The target was the outer membrane efflux protein from Paludibacterium denitrificans.

Target sequence: MTRAKAGSVVAEAEAVKEQREDARTLVQLDVQRAVSLEVDAAERLQVAQTALASANEYLTIQRDRYRNGLANQTEVLAAETRRADSQRNLYTARYDHALAVVRLKRATGEL

Starting minibinder sequence: MSKAIVEALIAGKEFIKVLIKEIKFLTYVIKILKKLLKKAKKKKKKSKSKKKKKKLKKEIKKLKQSIKRKKKKKKDNKPQIIQVPPTSIILAKL

Every structure and outcome here was computed, not measured.

## Variant 1

With G12A, E22D and V29I, the binder was predicted to hold the target about as firmly as the starting design, which remained the current lead. All three replacements lay in the binder's first helix. Ala12 settled against target Tyr95, which glycine had only grazed, and Ile29 met target Leu77 as valine had. The shorter Asp22 lost glutamate's packing and salt bridge with target Arg88, yet stayed near the like charge of target Asp85. Gains and losses may have cancelled.

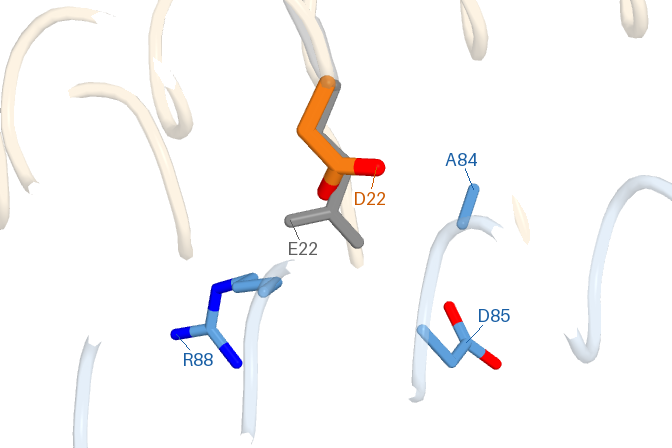
E22D beside target Ala84, Asp85 and Arg88, with the old side chain in gray, the new one in orange and the target's residues in blue. Only one of the repeated predictions is pictured each time, with dashes for its possible hydrogen bonds; the discussion ignores those that don't recur across predictions.

## Variant 2

Predicted affinity for F15Y showed no real departure from the current lead. In the first helix, the binder's Phe15 rested against target Tyr91 and Thr92. Tyrosine, the same ring with a hydroxyl added, kept both neighbors and also reached target Tyr95, without evident benefit.

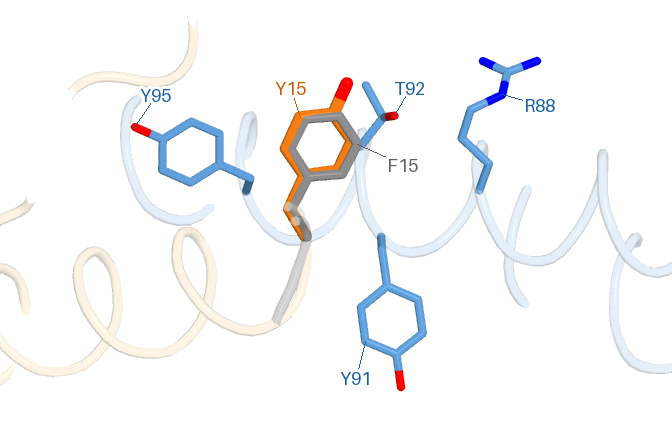
F15Y among target Arg88, Tyr91, Thr92 and Tyr95.

## Variant 3

In the predictions, E22D alone appeared neutral. This time the binder's Asp22 kept the salt bridge to target Arg88, though it lost the packing against that residue. Notice the compromise shared by both acids: attraction to the target's Arg88 came with a negative charge close to its Asp85.

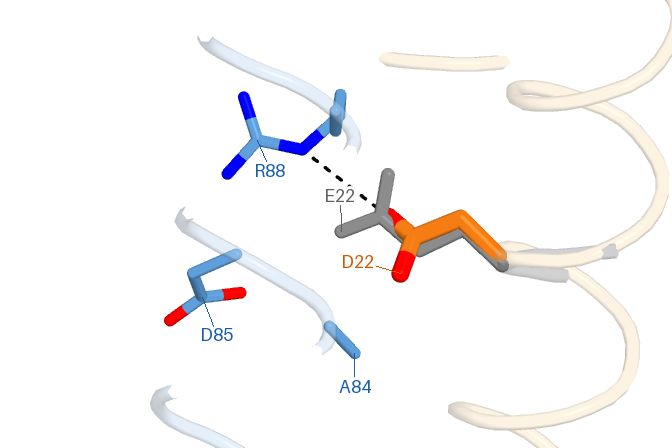
E22D near target Ala84, Asp85 and Arg88.

## Variant 4

With E22K, the binder was predicted to hold the target far less firmly. The variant could not be placed reliably on the target, so we had no new contacts to read. Lysine might have suited target Asp85, but it removed the acid that paired with target Arg88 and presumably brought a repelling positive charge beside that arginine.

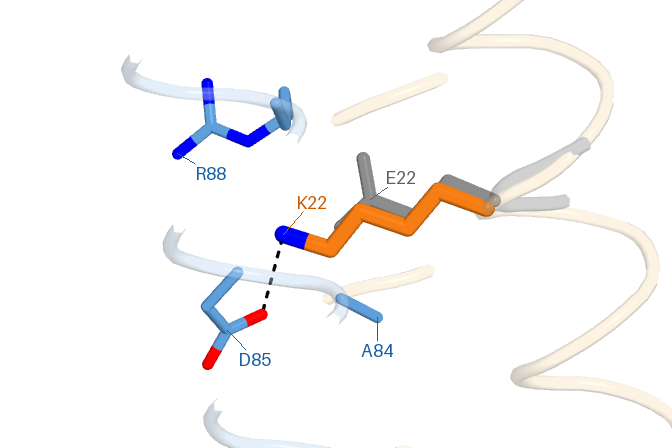
E22K with target Ala84, Asp85 and Arg88.

## Variant 5

Computed affinity for A8P fell far below that of the current lead. The binder's Ala8 had sat against target Ala98, and proline touched target Leu99 and Val102 as well. The backbone of binder Leu94 even gained a hydrogen bond to target Arg106. But binder Ala4 lost target Val102 and Lys105, and binder Ile5 also lost that valine. Proline cannot donate a helix's backbone hydrogen bond, so it probably distorted the start of the first helix.

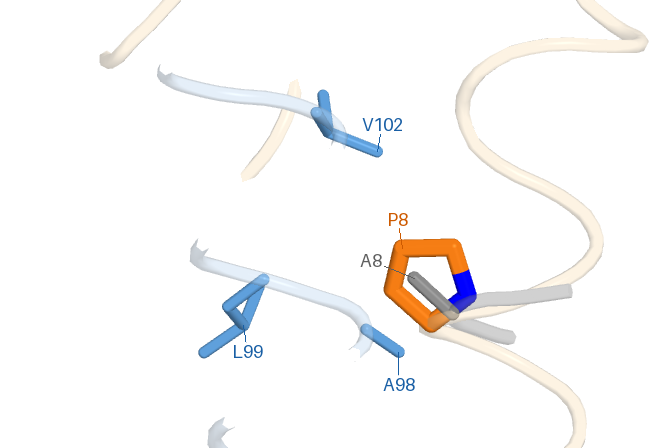
A8P facing target Ala98, Leu99 and Val102.

## Variant 6

Taken together, E14Y, V18F and K21T appeared to compromise predicted binding. Along the binder's first helix, Tyr14 retained target Tyr91, and Phe18 retained target Gln87, Arg88 and Tyr91. Thr21 made no lasting contact, removing a lysine near the like charge of target Arg83. Meanwhile, binder Leu19 lost its contact with target Arg88. The larger rings may have disturbed the fit, but no single replacement could be blamed.

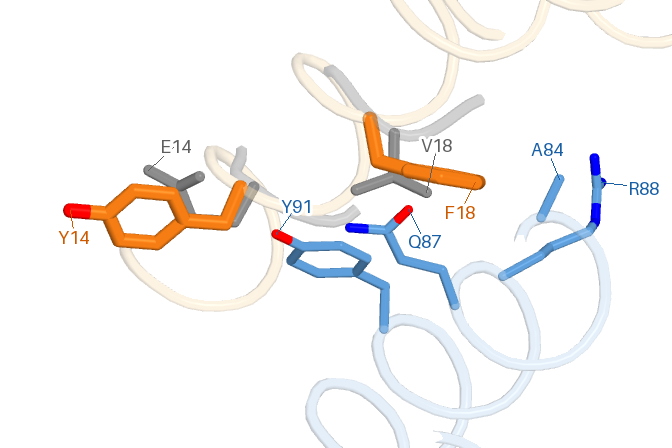
V18F and E14Y with target Ala84, Gln87, Arg88 and Tyr91.

## Variant 7

With E22H, the binder was predicted to hold the target more firmly, and this variant became the current lead. Its His22 gave up the salt bridge but still lay against target Arg88, added target Ala84 and hydrogen-bonded to target Asp85. Binder Lys21 also no longer sat near target Arg83.

Now compare the side chains tried here. The acids faced a like charge in the target's Asp85, and lysine presumably faced one in its Arg88. Histidine, polar but mostly uncharged, could plausibly suit both neighbors.

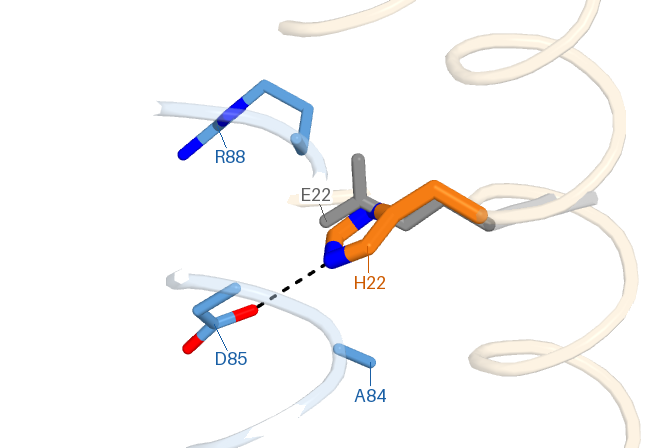
E22H beside target Ala84, Asp85 and Arg88.

## Variant 8

Predicted affinity for A4V, A11W and F25S declined from the current lead. Two of these first-helix positions gained contacts: Val4 added target Val101, and Trp11 added target Tyr91 and Arg94. However, binder Glu14 lost a salt bridge to that arginine. And where the binder's Phe25 had covered target Glu80, Thr81 and Ala84, serine only brushed the alanine. Either loss might have outweighed the new packing.

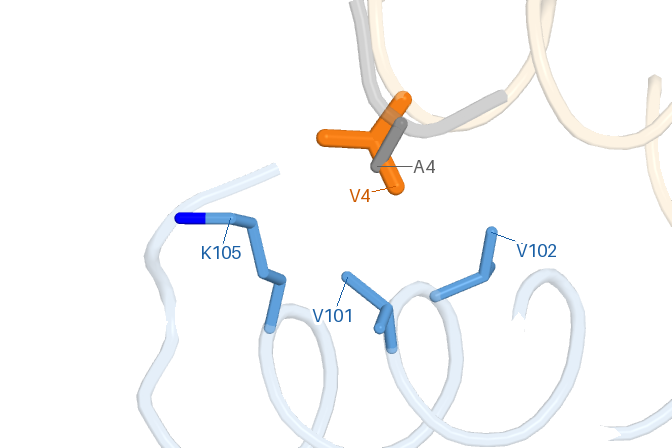
A4V with target Val101, Val102 and Lys105.

## Variant 9

By the calculations, V18A, E59K and L94M appeared neutral. Shrinking binder Val18 kept target Tyr91 but gave up target Gln87 and Arg88, and binder Lys21 again approached target Arg83. At the binder's tail, Met94 lay against target Val102, Arg106 and Leu111, where leucine had merely skimmed the last. Position 59, in the binder's second helix, had no stable contact with either charge.

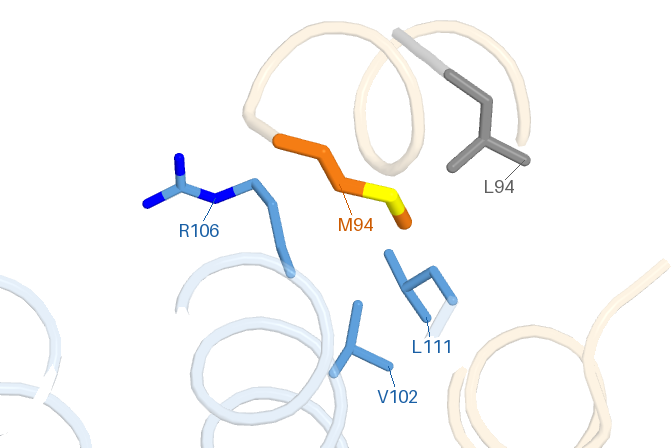
L94M near target Val102, Arg106 and Leu111, with the old binder laid onto the new pose.

## Variant 10

With F15Y, now alongside His22, the binder was expected to hold the target about as firmly as the current lead. Its Phe15 already touched target Tyr91, Thr92 and Tyr95, and tyrosine added a hydrogen bond to the threonine. A hydroxyl trades bonds with water for such a bond, which may explain why little was gained.

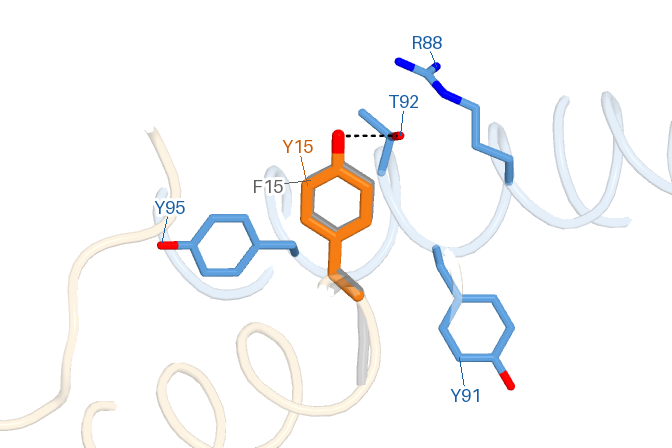
F15Y beside target Arg88, Tyr91, Thr92 and Tyr95.

## Variant 11

Modelled affinity for I5V, A11I and L19V stayed level with the current lead. In the binder's first helix, Val5 kept target Val102 but lost target Leu111, and Val19 scarcely reached target Arg88, against which leucine had rested. Ile11 extended alanine's contact with target Tyr95 to target Arg94. Added bulk in one place perhaps offset the trimming elsewhere.

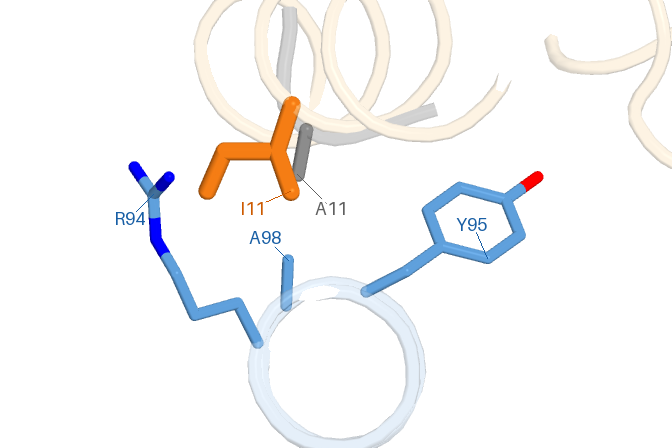
A11I facing target Arg94, Tyr95 and Ala98.

## Variant 12

Together, A4S, L19P and K73H appeared to compromise predicted binding severely, and no trustworthy arrangement of the complex emerged. Previously, binder Ala4 had touched target Val102 and Lys105, binder Leu19 had leaned on target Arg88, and binder Lys73 had formed a salt bridge from the second helix to target Asp85. A proline within the first helix was the natural suspect, although it was never tested alone here.

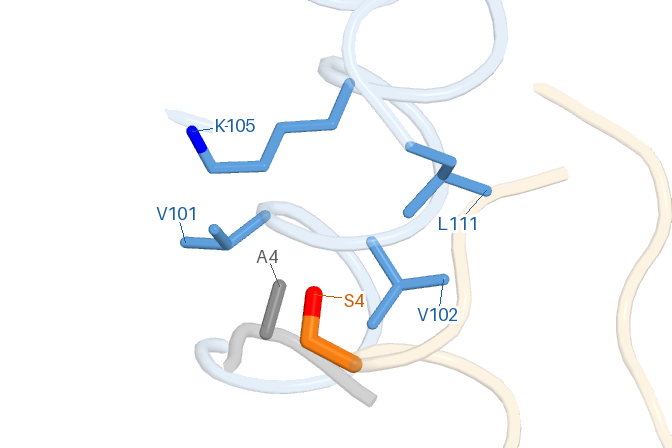
A4S near target Val101, Val102, Lys105 and Leu111, with the variant laid onto the earlier design's pose.

## Variant 13

With I5V, F15Y and K73A, the binder's predicted hold was essentially unchanged. Its Val5 again lost target Leu111, and its Tyr15 again hydrogen-bonded to target Thr92. Alanine at binder position 73 removed the salt bridge to target Asp85, suggesting that this pairing was dispensable, at least in this combination.

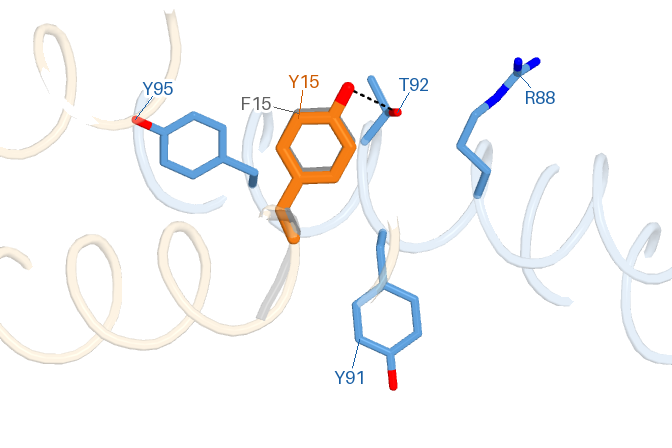
F15Y with target Arg88, Tyr91, Thr92 and Tyr95.

## Variant 14

Predicted affinity for V18A, V29A and N77D improved on the current lead, so all three were carried forward with E22H. In the binder's first helix, Ala18 kept target Tyr91 while releasing target Gln87 and Arg88, Ala29 still met target Leu77, and Ile32 gained target Gln73. In its second helix, Asp77 turned asparagine's hydrogen bond to target Arg88 into a salt bridge.

That offered a tempting explanation, since the arginine regained an acidic partner with no apparent clash with target Asp85. But the smaller alanines might also have helped the helix settle, and no variant isolated these effects.

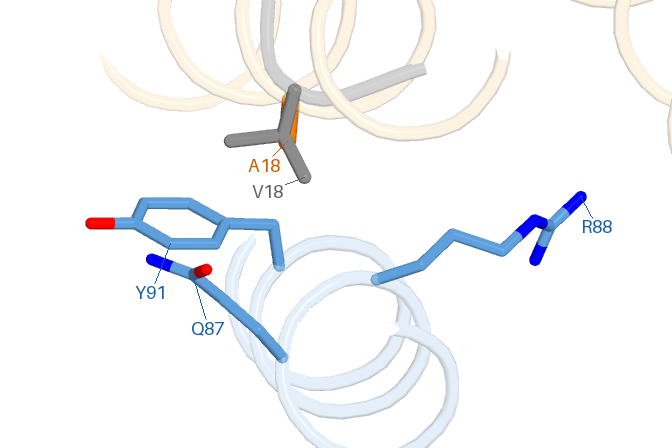
V18A beside target Gln87, Arg88 and Tyr91.

## Variant 15

In the predictions, F15Y, L36F and I89A appeared neutral against the new current lead. The binder's Tyr15 kept phenylalanine's neighbors. Farther along that helix, Phe36 rested on target Gln73 and Thr74, which leucine had hardly reached, while position 89 in its third helix had no lasting contact before or after. Binder Ile32 lost target Gln73, and binder Gln80 lost a hydrogen bond to target Arg88, possibly offsetting the new packing.

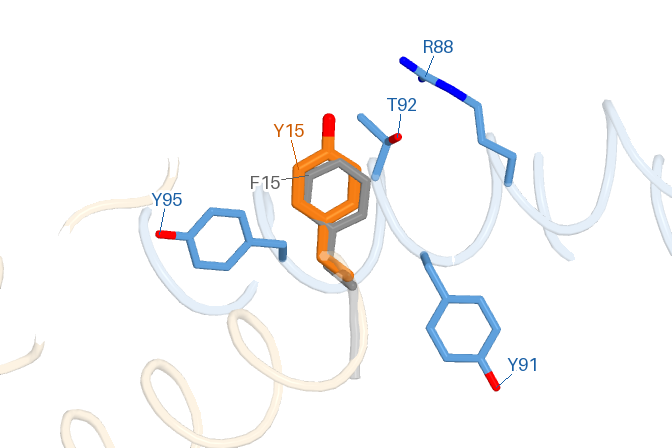
F15Y near target Arg88, Tyr91, Thr92 and Tyr95.

## Variant 16

With F15Y, I32K and K41Q, all in the first helix, the binder was modelled as holding about as firmly. Its Lys32 touched target Gln73 and Leu77 as isoleucine had, presumably through lysine's hydrocarbon stem. Binder Tyr15 preserved the ring's contacts, and binder position 41 remained unengaged. The hydrogen bond from binder Gln80 to target Arg88 again disappeared without evident cost.

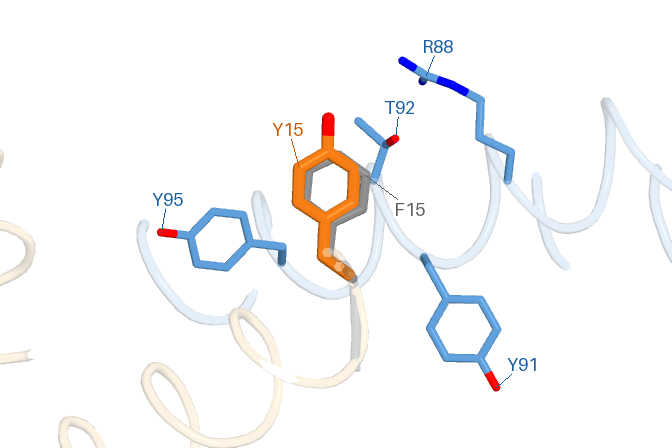
F15Y facing target Arg88, Tyr91, Thr92 and Tyr95.

## Variant 17

Computed affinity for F15Y, Y28R and I32S showed no clear change from the current lead. In the binder's first helix, Tyr15 kept the same partners, Arg28 lost tyrosine's faint touch on target Leu77 and Glu80, and Ser32 exchanged packing against target Gln73 and Leu77 for a hydrogen bond to the glutamine. Binder Leu36 and Lys73 gained packing against target Gln73 and Asp85, respectively, while binder Gln80 lost its bond to target Arg88. This end of the interface seemed accommodating.

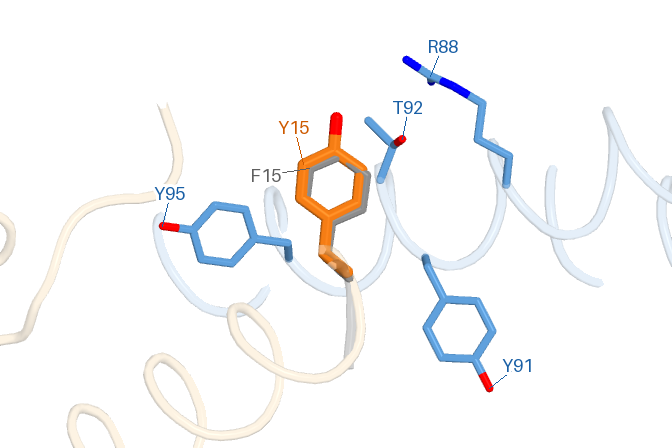
F15Y alongside target Arg88, Tyr91, Thr92 and Tyr95.

## Variant 18

By the calculations, I5V, I10Q and K43D appeared neutral. The binder's Val5 once more kept target Val102 and lost target Leu111. Positions 10 and 43 of the same helix made no persistent target contact in either form, which probably explained their tolerance of altered polarity and charge.

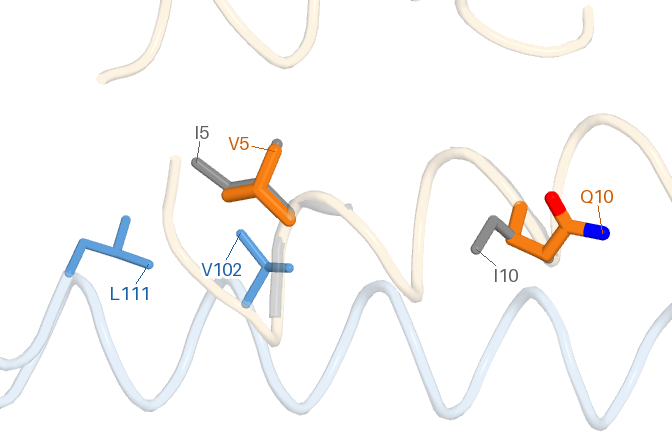
I5V and I10Q with target Val102 and Leu111.

## Variant 19

With I5V, F15Y and L94M, the binder was predicted to hold the target about as firmly, and the current lead stood. Its terminal Leu94 already lay against target Val102, Arg103 and Arg106, with a backbone hydrogen bond to the last, and the similarly hydrophobic methionine reproduced all of this. Binder Tyr15 kept the ring's contacts, while binder Val5 lost target Leu111 and binder Gln80 lost its bond to target Arg88.

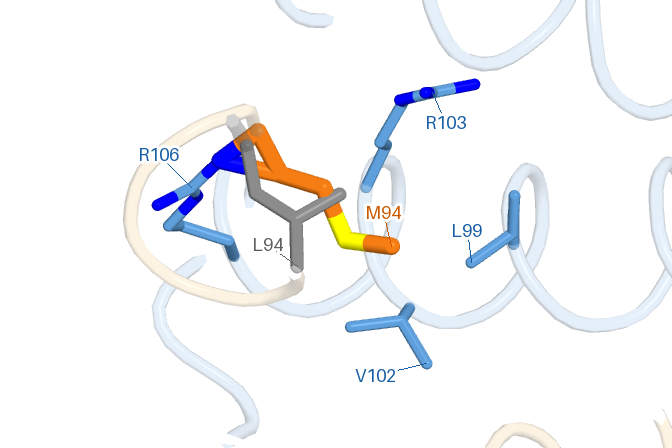
L94M among target Leu99, Val102, Arg103 and Arg106.

## What the predictions favored

The best design overall was variant 14, which carried V18A, E22H, V29A and N77D. It was predicted to bind better than the start, with a confidently modelled interface.

Final sequence: MSKAIVEALIAGKEFIKALIKHIKFLTYAIKILKKLLKKAKKKKKKSKSKKKKKKLKKEIKKLKQSIKRKKKKKKDDKPQIIQVPPTSIILAKL

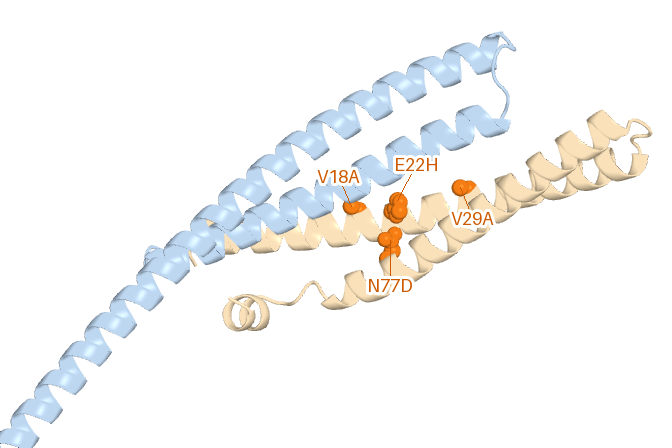
The whole final complex, with the target in pale blue, the binder in pale orange and the side chains that differ from the start as orange spheres.

So what did this target want? The predictions favored an intact first helix with a largely hydrophobic face. The binder's Ala4, Ile5 and Ala8 covered the patch around target Ala98 and Val102. An aromatic ring at binder position 15, phenylalanine or tyrosine alike, met target Tyr91, Thr92 and Tyr95, and binder Phe25 spanned target Glu80, Thr81 and Ala84. Alanine sufficed at binder positions 18 and 29, and either leucine or methionine served at the tail.

Around the target's Asp85 and Arg88, the placement of charge seemed to matter most. The predictions favored histidine at binder position 22, the only replacement to help on its own, with the binder's Leu19 against the arginine. An acid at binder position 77 paired with that arginine too, though its benefit was seen only together with the two alanines.

The things to avoid were proline in the first helix and lysine at binder position 22. Less certainly, because they came in combinations, the predictions also disfavored large rings at binder positions 14 and 18, and trading the binder's Phe25 for serine while enlarging its positions 4 and 11.